The target is a putative uridine kinase from Nyssomyia neivai.

Target sequence: MHQDWLVIGISGATCSGKTTLATGLRDRLASDPARRTIGCVEVINQDDYFLPEEHPQHQHIDHLGHINWDILTALDMERMCIDVDTILNQPTQACANVLIIEGFLVFNHPYLVEICNPKFHVHVPYEIASARRRTRTYSPPDYTGYFETCVWPMYEKHFQEIKDRTDIRLLNGALASEKCLDYVCDILKQYL

Starting minibinder sequence: MLSEIEKFYERFKESRGALLIYYFLKENKDGKYDEEKIERFAKPLKGNPEAKEAFLEIAKRIFQ

Folding the sequences together gives this model.
């Protein structure tokens, strides 16, 4: 872990509110004059690292004939990790700096899971995630059944990989996003 | 008792990029030699020529 960086990991199901939590946290940390001096507050969003649709690395869903977007191999994780390393090695001021790493598979990656402390995971029940997904616009659009046959089963598989870690704080993504943010900020008092 | 990868990290753990390279080597140790991938991961070590050379030598030995 590099000195002068607090590395906060935020993971969670699709449509769980994890991105809203991450941007809200960045905004609160940037505007808090009552704490010790915070230098940079940076956010890296794993969603910015999806490989292009035509990339030969993609795995396909045998029964549906479409790309599986919900696995680590759908992402340029090497570029993401190099970008993280670059931020952590920037010349630093004498103040604390904060990096927020947000994504649906952050803690499933061995480098990312080691460098994040603290760690938060936003979970929601299937029905809530499904309902929220129907109100969002994607490019390319979801084909019929993609959420039920790929997105959620892959989420469950990946959640099983991390659920027993004692260093991940579980958050209820069914609550208003402000409540999750207040809880995270309370926890961060011991880090800042 | 440390492997080549562990010895690399112990020697260079204070260098920029060393933790990242450590995990790259561990995750890919059974893979084939991929020059493009190795060059991408050599970039974090550009500020430490000694570490960069050590990484490249290890990659040549462990990737076939």
């Amino acid at each position: 872990m590099h000195q002068d960086w607090l590395v906060i990991g935020i993971s969670g199901a699709t449509c769980s509110g994890k991105t809203t939590l991450a941007t809200g946290l960045r905004d609160r940390l940037a505007s808090d004059p009552a704490r010790r001096t915070i230098g940079c507050v940076e956010v890296i969003n794993q969603d910015d690292y999806f490989l292009p649709e035509e990339h030969p690395q993609h795995q396909h869903i045998d029964h549906l004939g479409h790309i599986n977007w919900d696995i680590l191999t759908a992402l340029d994780m090497e570029r993401m990790c190099i970008d993280v390393d670059t931020i952590l090695n920037q010349p630093t001021q004498a103040c604390a700096n904060v990096l927020i790493i947000e994504g649906f598979l952050v803690f499933n990656h061995p480098y990312l899971v080691e460098i994040c402390n603290p760690k938060f995971h936003v979970h929601v029940p299937y029905e809530i995630a499904s309902a929220r997904r129907r109100t969002r616009t994607y490019s390319p659009p979801d084909y019929t059944g993609y959420f039920e046959t790929c997105v959620w089963p892959m989420y469950e598989k990946h959640f099983q990989e991390i659920k027993d870690r004692t260093d991940i704080r579980l958050l209820n993504g069914a609550l208003a996003s402000e409540k999750c943010l207040d809880y995270v900020c309370d926890i961060l008092k011991q880090y800042l | 008792m440390l492997s080549e990868i562990e010895k690399f990290y112990e020697r260079f753990k204070e260098s920029r990029g060393a933790l990242l390279i450590y995990y790259f080597l561990k995750e890919n140790k059974d893979g084939k030699y991929d020059e493009e991938k190795i060059e991408r991961f050599a970039k974090p070590l550009k500020g430490n020529p000694e570490a960069k050379e050590a990484f490249l030598e290890i990659a040549k030995r462990i990737f076939q």

All structures and binding effects described here are model predictions, and experiments could show something different.

The first mutant combines L19→H and L20→Y in the binder's second helix. L19 rests against target Y111, and L20 against target C81, I82, D85 and Y111. The mutant is predicted to bind worse, so the starting design remains the current lead. The new side chains cannot be placed reliably on the target. More polar, bulkier rings may fit this largely nonpolar patch poorly, though either substitution could be responsible.

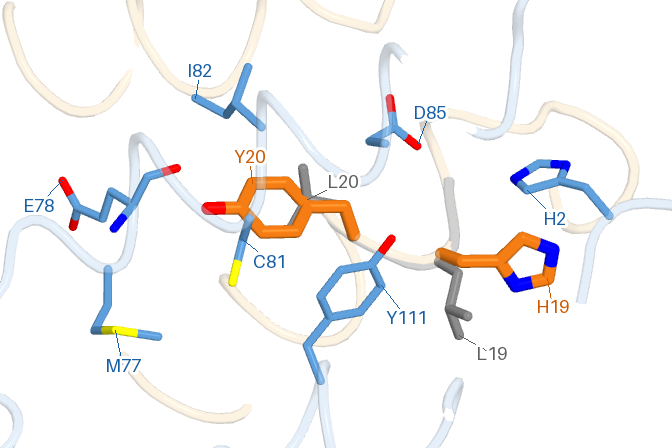
L19→H and L20→Y are overlaid on the earlier pose near target C81, I82, D85 and Y111, with old side chains gray, new ones orange and target residues blue. These views use one predicted model apiece and draw its polar contacts as dashes; the text goes by what most predictions agree on, which may be fewer bonds.

P44→V replaces a proline in the binder's third helix that only grazes target D85. Predicted binding is far better, and this mutant becomes the current lead. V44 makes only glancing contact with target I82 and D85, which hardly explains so large a gain. Removing proline restores a backbone amide hydrogen and may steady the helix.

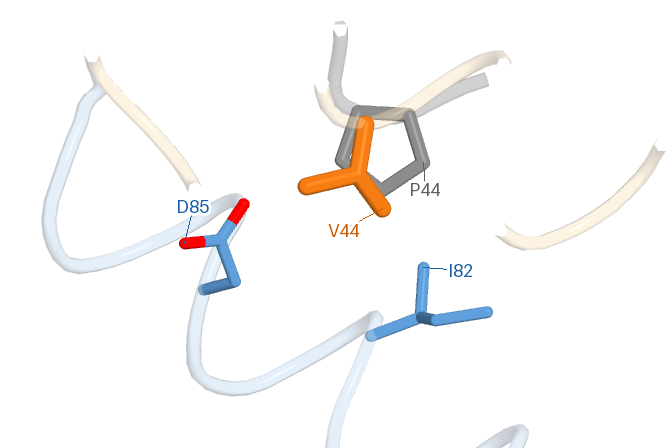
P44→V is shown beside target I82 and D85.

R16→K alters a binder loop residue that lies against target N89 and hydrogen-bonds to its backbone. The mutant is predicted to bind better and is carried forward. K16 still touches N89, without the hydrogen bond in this model, although later models show it. The charge is unchanged, and the contacts offer no clear reason for the improvement.

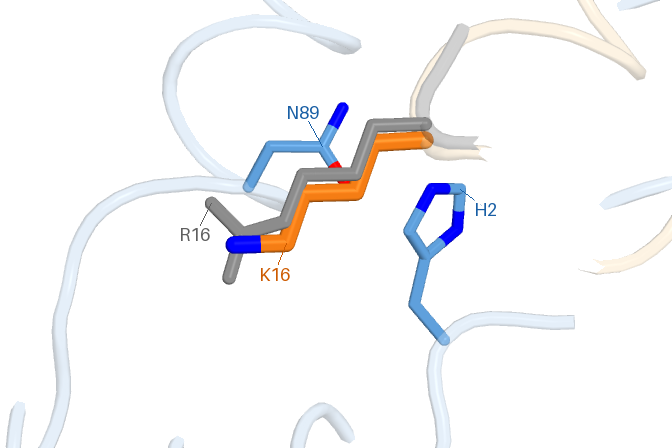
R16→K is shown with target H2 and N89.

I58→L changes a residue of the binder's fourth helix that has no consistent contact with the target. Predicted binding is about the same, and the current lead keeps I58. The leucine also stays off the interface, which probably makes the exchange of isomers harmless.

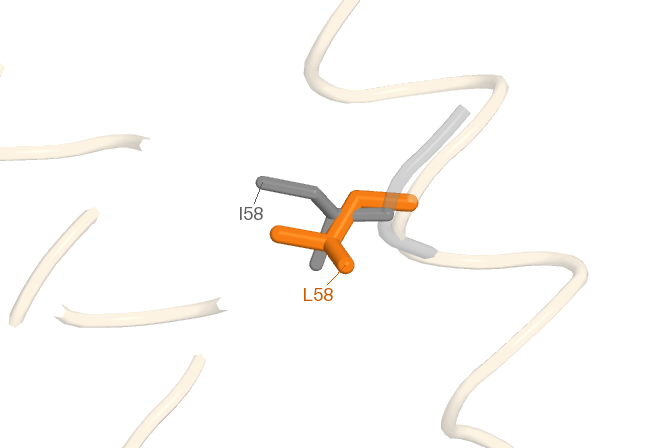
I58→L is shown, with no target residue near enough to draw.

I62→V shortens another isoleucine in that helix, likewise without a lasting target contact. The prediction is essentially unchanged, so the substitution is not kept. V62 does not engage the target either, and the lost carbon appears to matter little.

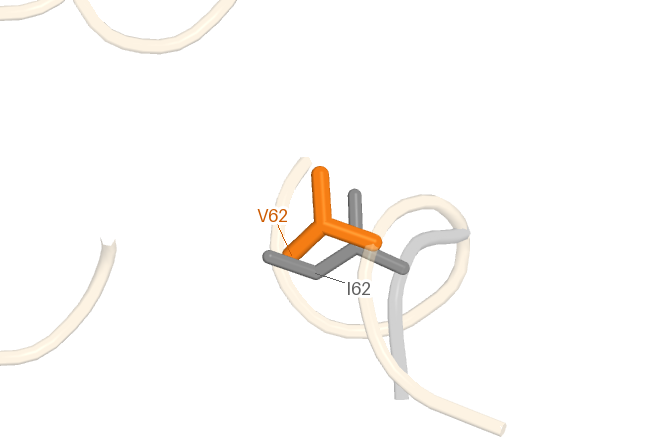
I62→V is shown, with no target residue in range.

L20→I substitutes the binder leucine seated among target C81, I82, D85 and Y111. This mutant is predicted to bind far worse and is set aside. I20 touches the same residues, and binder V44 even settles against target I82, so the contacts do not account for the loss. Isoleucine branches closer to the backbone, which may suit both the helix and this site less well.

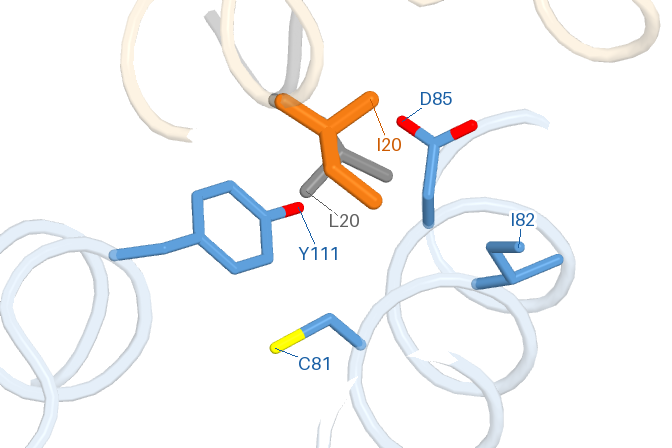
L20→I is shown among target C81, I82, D85 and Y111.

The next mutant pairs S3→E with K37→R. Binder S3, in the first helix, is off the interface, while K37, in the third, lies against target E78 and forms a salt bridge with it. The pair is predicted to bind better, and both substitutions enter the current lead. E3 makes no stable target contact, and R37 keeps the salt bridge without the packing. Arginine's broad guanidinium group may pair better with the carboxylate, or E3 may stabilize the start of its helix; their effects cannot be separated.

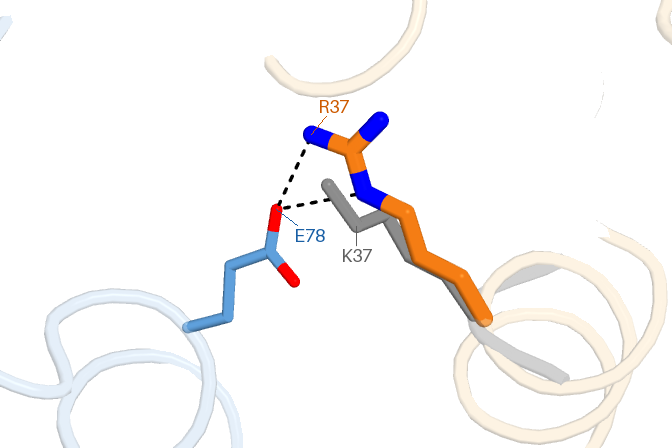
K37→R is shown opposite target E78.

S15→T adds a methyl group to a binder loop residue with no regular target partner. Binding is predicted to stay much as it is, and S15 is retained. T15 finds no partner either, which probably explains the indifference.

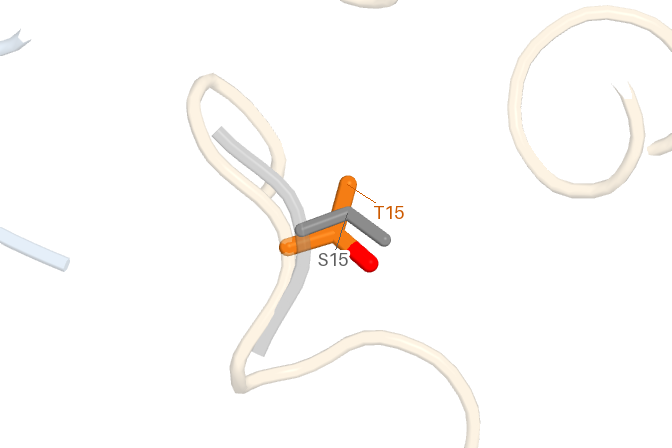
S15→T is shown, with no target residue close enough to include.

R37→N and R40→H replace two arginines in the binder's third helix. In the current lead, both form salt bridges with target E78, and R40 also leans on target I82. The mutant is predicted to bind far worse, and both arginines stay. No dependable bound arrangement emerges. Shorter, largely uncharged side chains presumably cannot complement E78, although the share of each substitution is unknown.

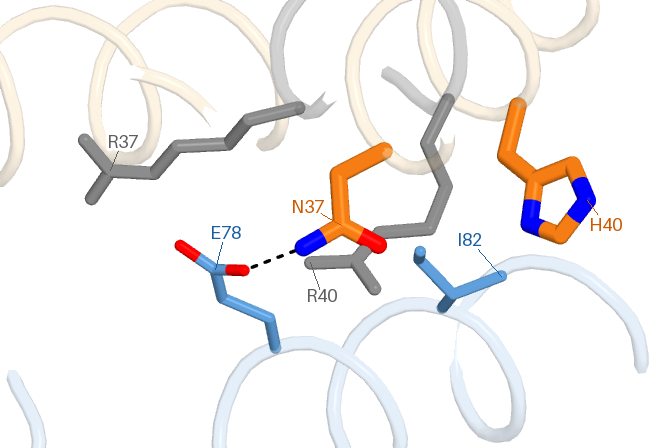
R37→N and R40→H are shown with target E78 and I82.

E14→K, Y23→F and R37→K are made together. Binder E14 is a loop residue off the interface, and R37 pairs with target E78. Binder Y23, in the second helix, lies against target P110, Y111 and E114 and hydrogen-bonds to E114. Predicted binding is worse, so none is adopted. K14 has no steady partner, F23 keeps the packing but lacks the hydroxyl for the hydrogen bond, and K37 both touches and pairs with E78. The missing bond, the return to lysine or the charge reversal at position 14 could each contribute.

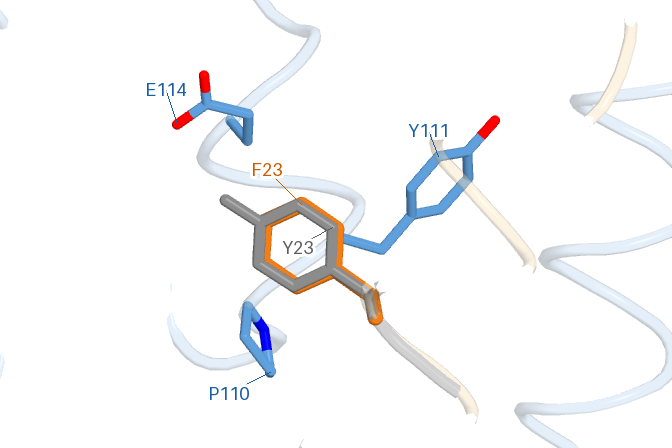
Y23→F is shown against target P110, Y111 and E114.

Another mutant carries E14→N, E27→M and D30→G. Binder loop residues E14 and D30 have no persistent target contacts, while E27, in the second helix, touches target P110. It is predicted to bind better and becomes the current lead. N14 and G30 remain off the interface, but M27 reaches target H109 as well as P110. Binder R40 gains contact with target R79 and gives up its salt bridge to target E78. A flexible, nonpolar methionine plausibly suits the histidine and proline rings better than glutamate does, though the loop substitutions may also help.

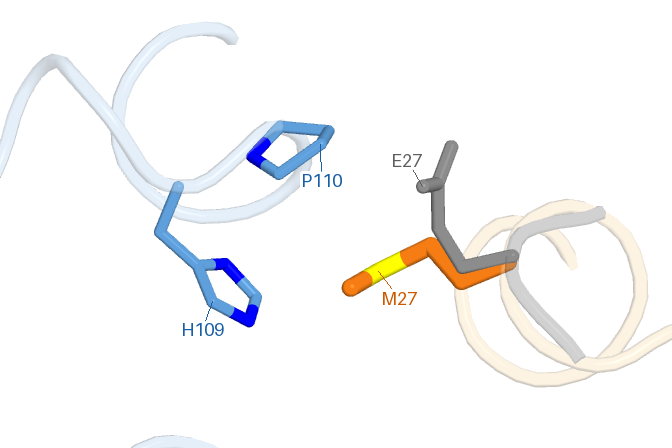
E27→M is shown beside target H109 and P110.

L20→Q and V44→L alter the binder leucine that meets target C81, I82, D85 and Y111 and the valine that brushes I82 and D85. Far worse binding is predicted, and the current lead stands. The mutant's position on the target is too uncertain to assign contacts. Losing leucine's nonpolar fit would agree with the earlier results at position 20, but crowding by L44 cannot be excluded.

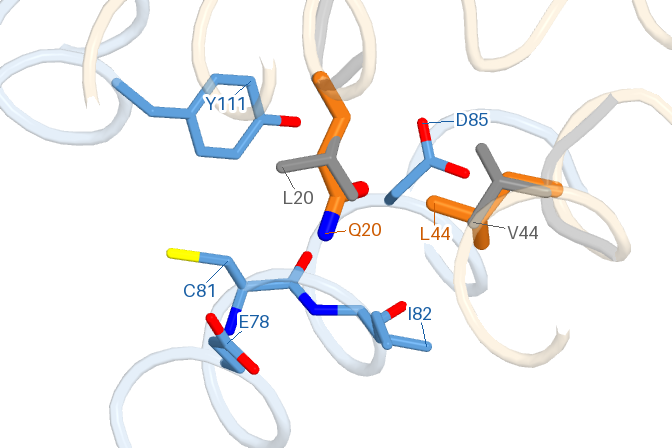
L20→Q and V44→L are overlaid on the earlier pose near target E78, C81, I82, D85 and Y111.

Y23→W enlarges the binder ring that covers target P110, Y111 and E114 and hydrogen-bonds to E114. The mutant is predicted to bind about equally well, and Y23 stays. W23 keeps the hydrogen bond and lies against P110 and Y111, while binder L19 takes up packing against E114. Binder R40 trades target R79 for its salt bridge with target E78. Tryptophan probably serves because it too combines an aromatic surface with a hydrogen-bond donor.

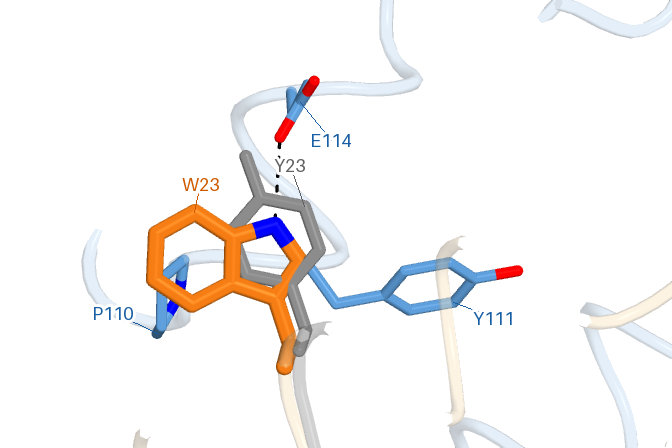
Y23→W is shown with target P110, Y111 and E114.

L20→N and F24→L both fall in the binder's second helix, where L20 sits against target C81, I82, D85 and Y111 and F24 just reaches target E78. The pair is predicted to bind far worse and is dropped. N20 hydrogen-bonds to D85 and the C81 backbone and still touches Y111, but loses I82; L24 rests on E78. Elsewhere, binder L19 and V44 gain contact with target E114 and I82, respectively, while binder K16 loses its hydrogen bond to target N89 and binder R40 leaves target R79. The new polar bonds may not repay the loss of leucine's fit, though F24→L is not tested alone.

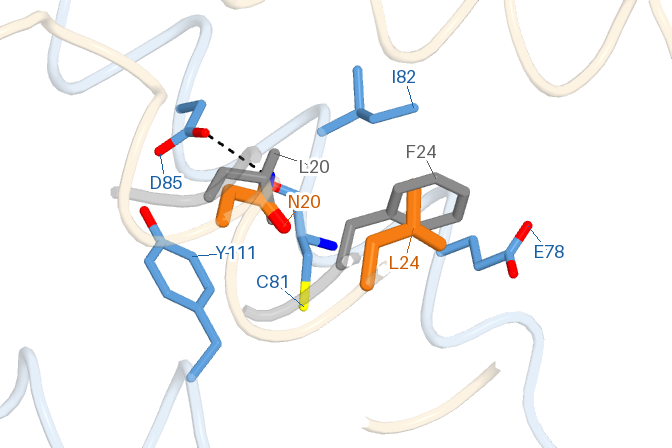
L20→N and F24→L are shown with target E78, C81, I82, D85 and Y111.

F41→H exchanges a ring in the binder's third helix that contacts target E78 and I82. Predicted binding hardly changes, and the current lead keeps F41. H41 holds the same contacts, and binder F24 now rests on E78. Binder K16 loses its hydrogen bond to target N89, and binder R40 its packing against target R79 and I82. A smaller, more polar ring appears to be enough here.

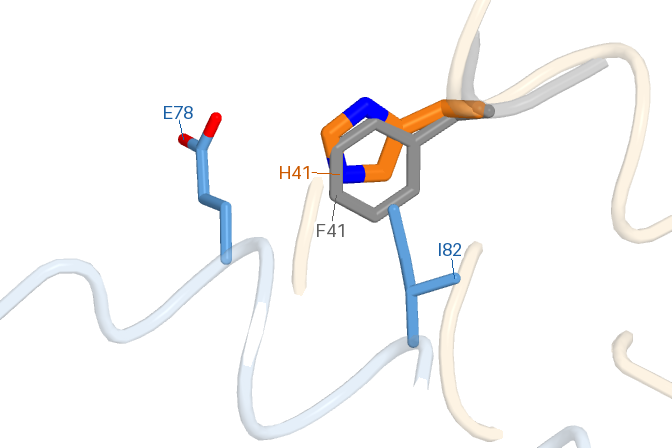
F41→H is shown beside target E78 and I82.

L19→M replaces a binder leucine that now touches target M1 and Y111. The mutant is predicted to bind about as well as the current lead and is not adopted. M19 keeps Y111 and exchanges M1 for target E114 and I115, while binder Y23 loses its hydrogen bond to E114. These gains and losses may cancel.

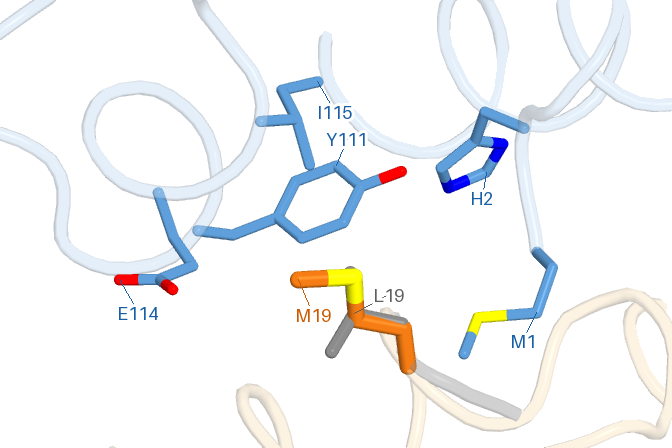
L19→M is shown with target M1, Y111, E114 and I115.

The best design overall carries S3→E, E14→N, R16→K, E27→M, D30→G, K37→R and P44→V. It is predicted to bind far better than the starting design, with a confidently modelled interface.

Final sequence: MLEEIEKFYERFKNSKGALLIYYFLKMNKGGKYDEERIERFAKVLKGNPEAKEAFLEIAKRIFQ

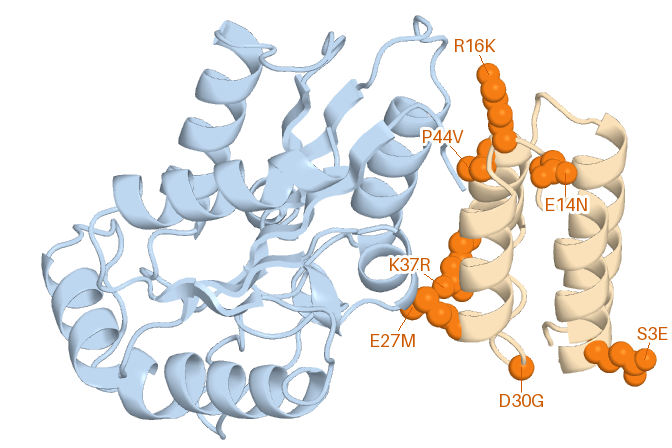
The final complex is shown with the target pale blue, the binder pale orange and the side chains that differ from the start as orange spheres.

The predictions favor a binder that presents leucine at position 20 to target C81, I82, D85 and Y111. Every mutant that replaces it fares worse, even with isoleucine, suggesting that shape matters as well as hydrophobicity. Along the same helix, they favor leucine or methionine at 19 against target Y111, and an aromatic hydrogen-bond donor at 23 for target P110, Y111 and E114. Methionine at 27, against target H109 and P110, belongs to a favorable combination.

Elsewhere on the binder, the predictions favor lysine at 16 beside target N89, arginines at 37 and 40 around target E78, R79 and I82, and phenylalanine or histidine at 41. Valine is strongly preferred to proline at 44, despite scarcely touching the target. Conservative single substitutions away from the interface offer little. The changes to avoid are replacing binder L20, exchanging both arginines for shorter, uncharged residues and, less certainly, removing the hydrogen-bond donor at 23.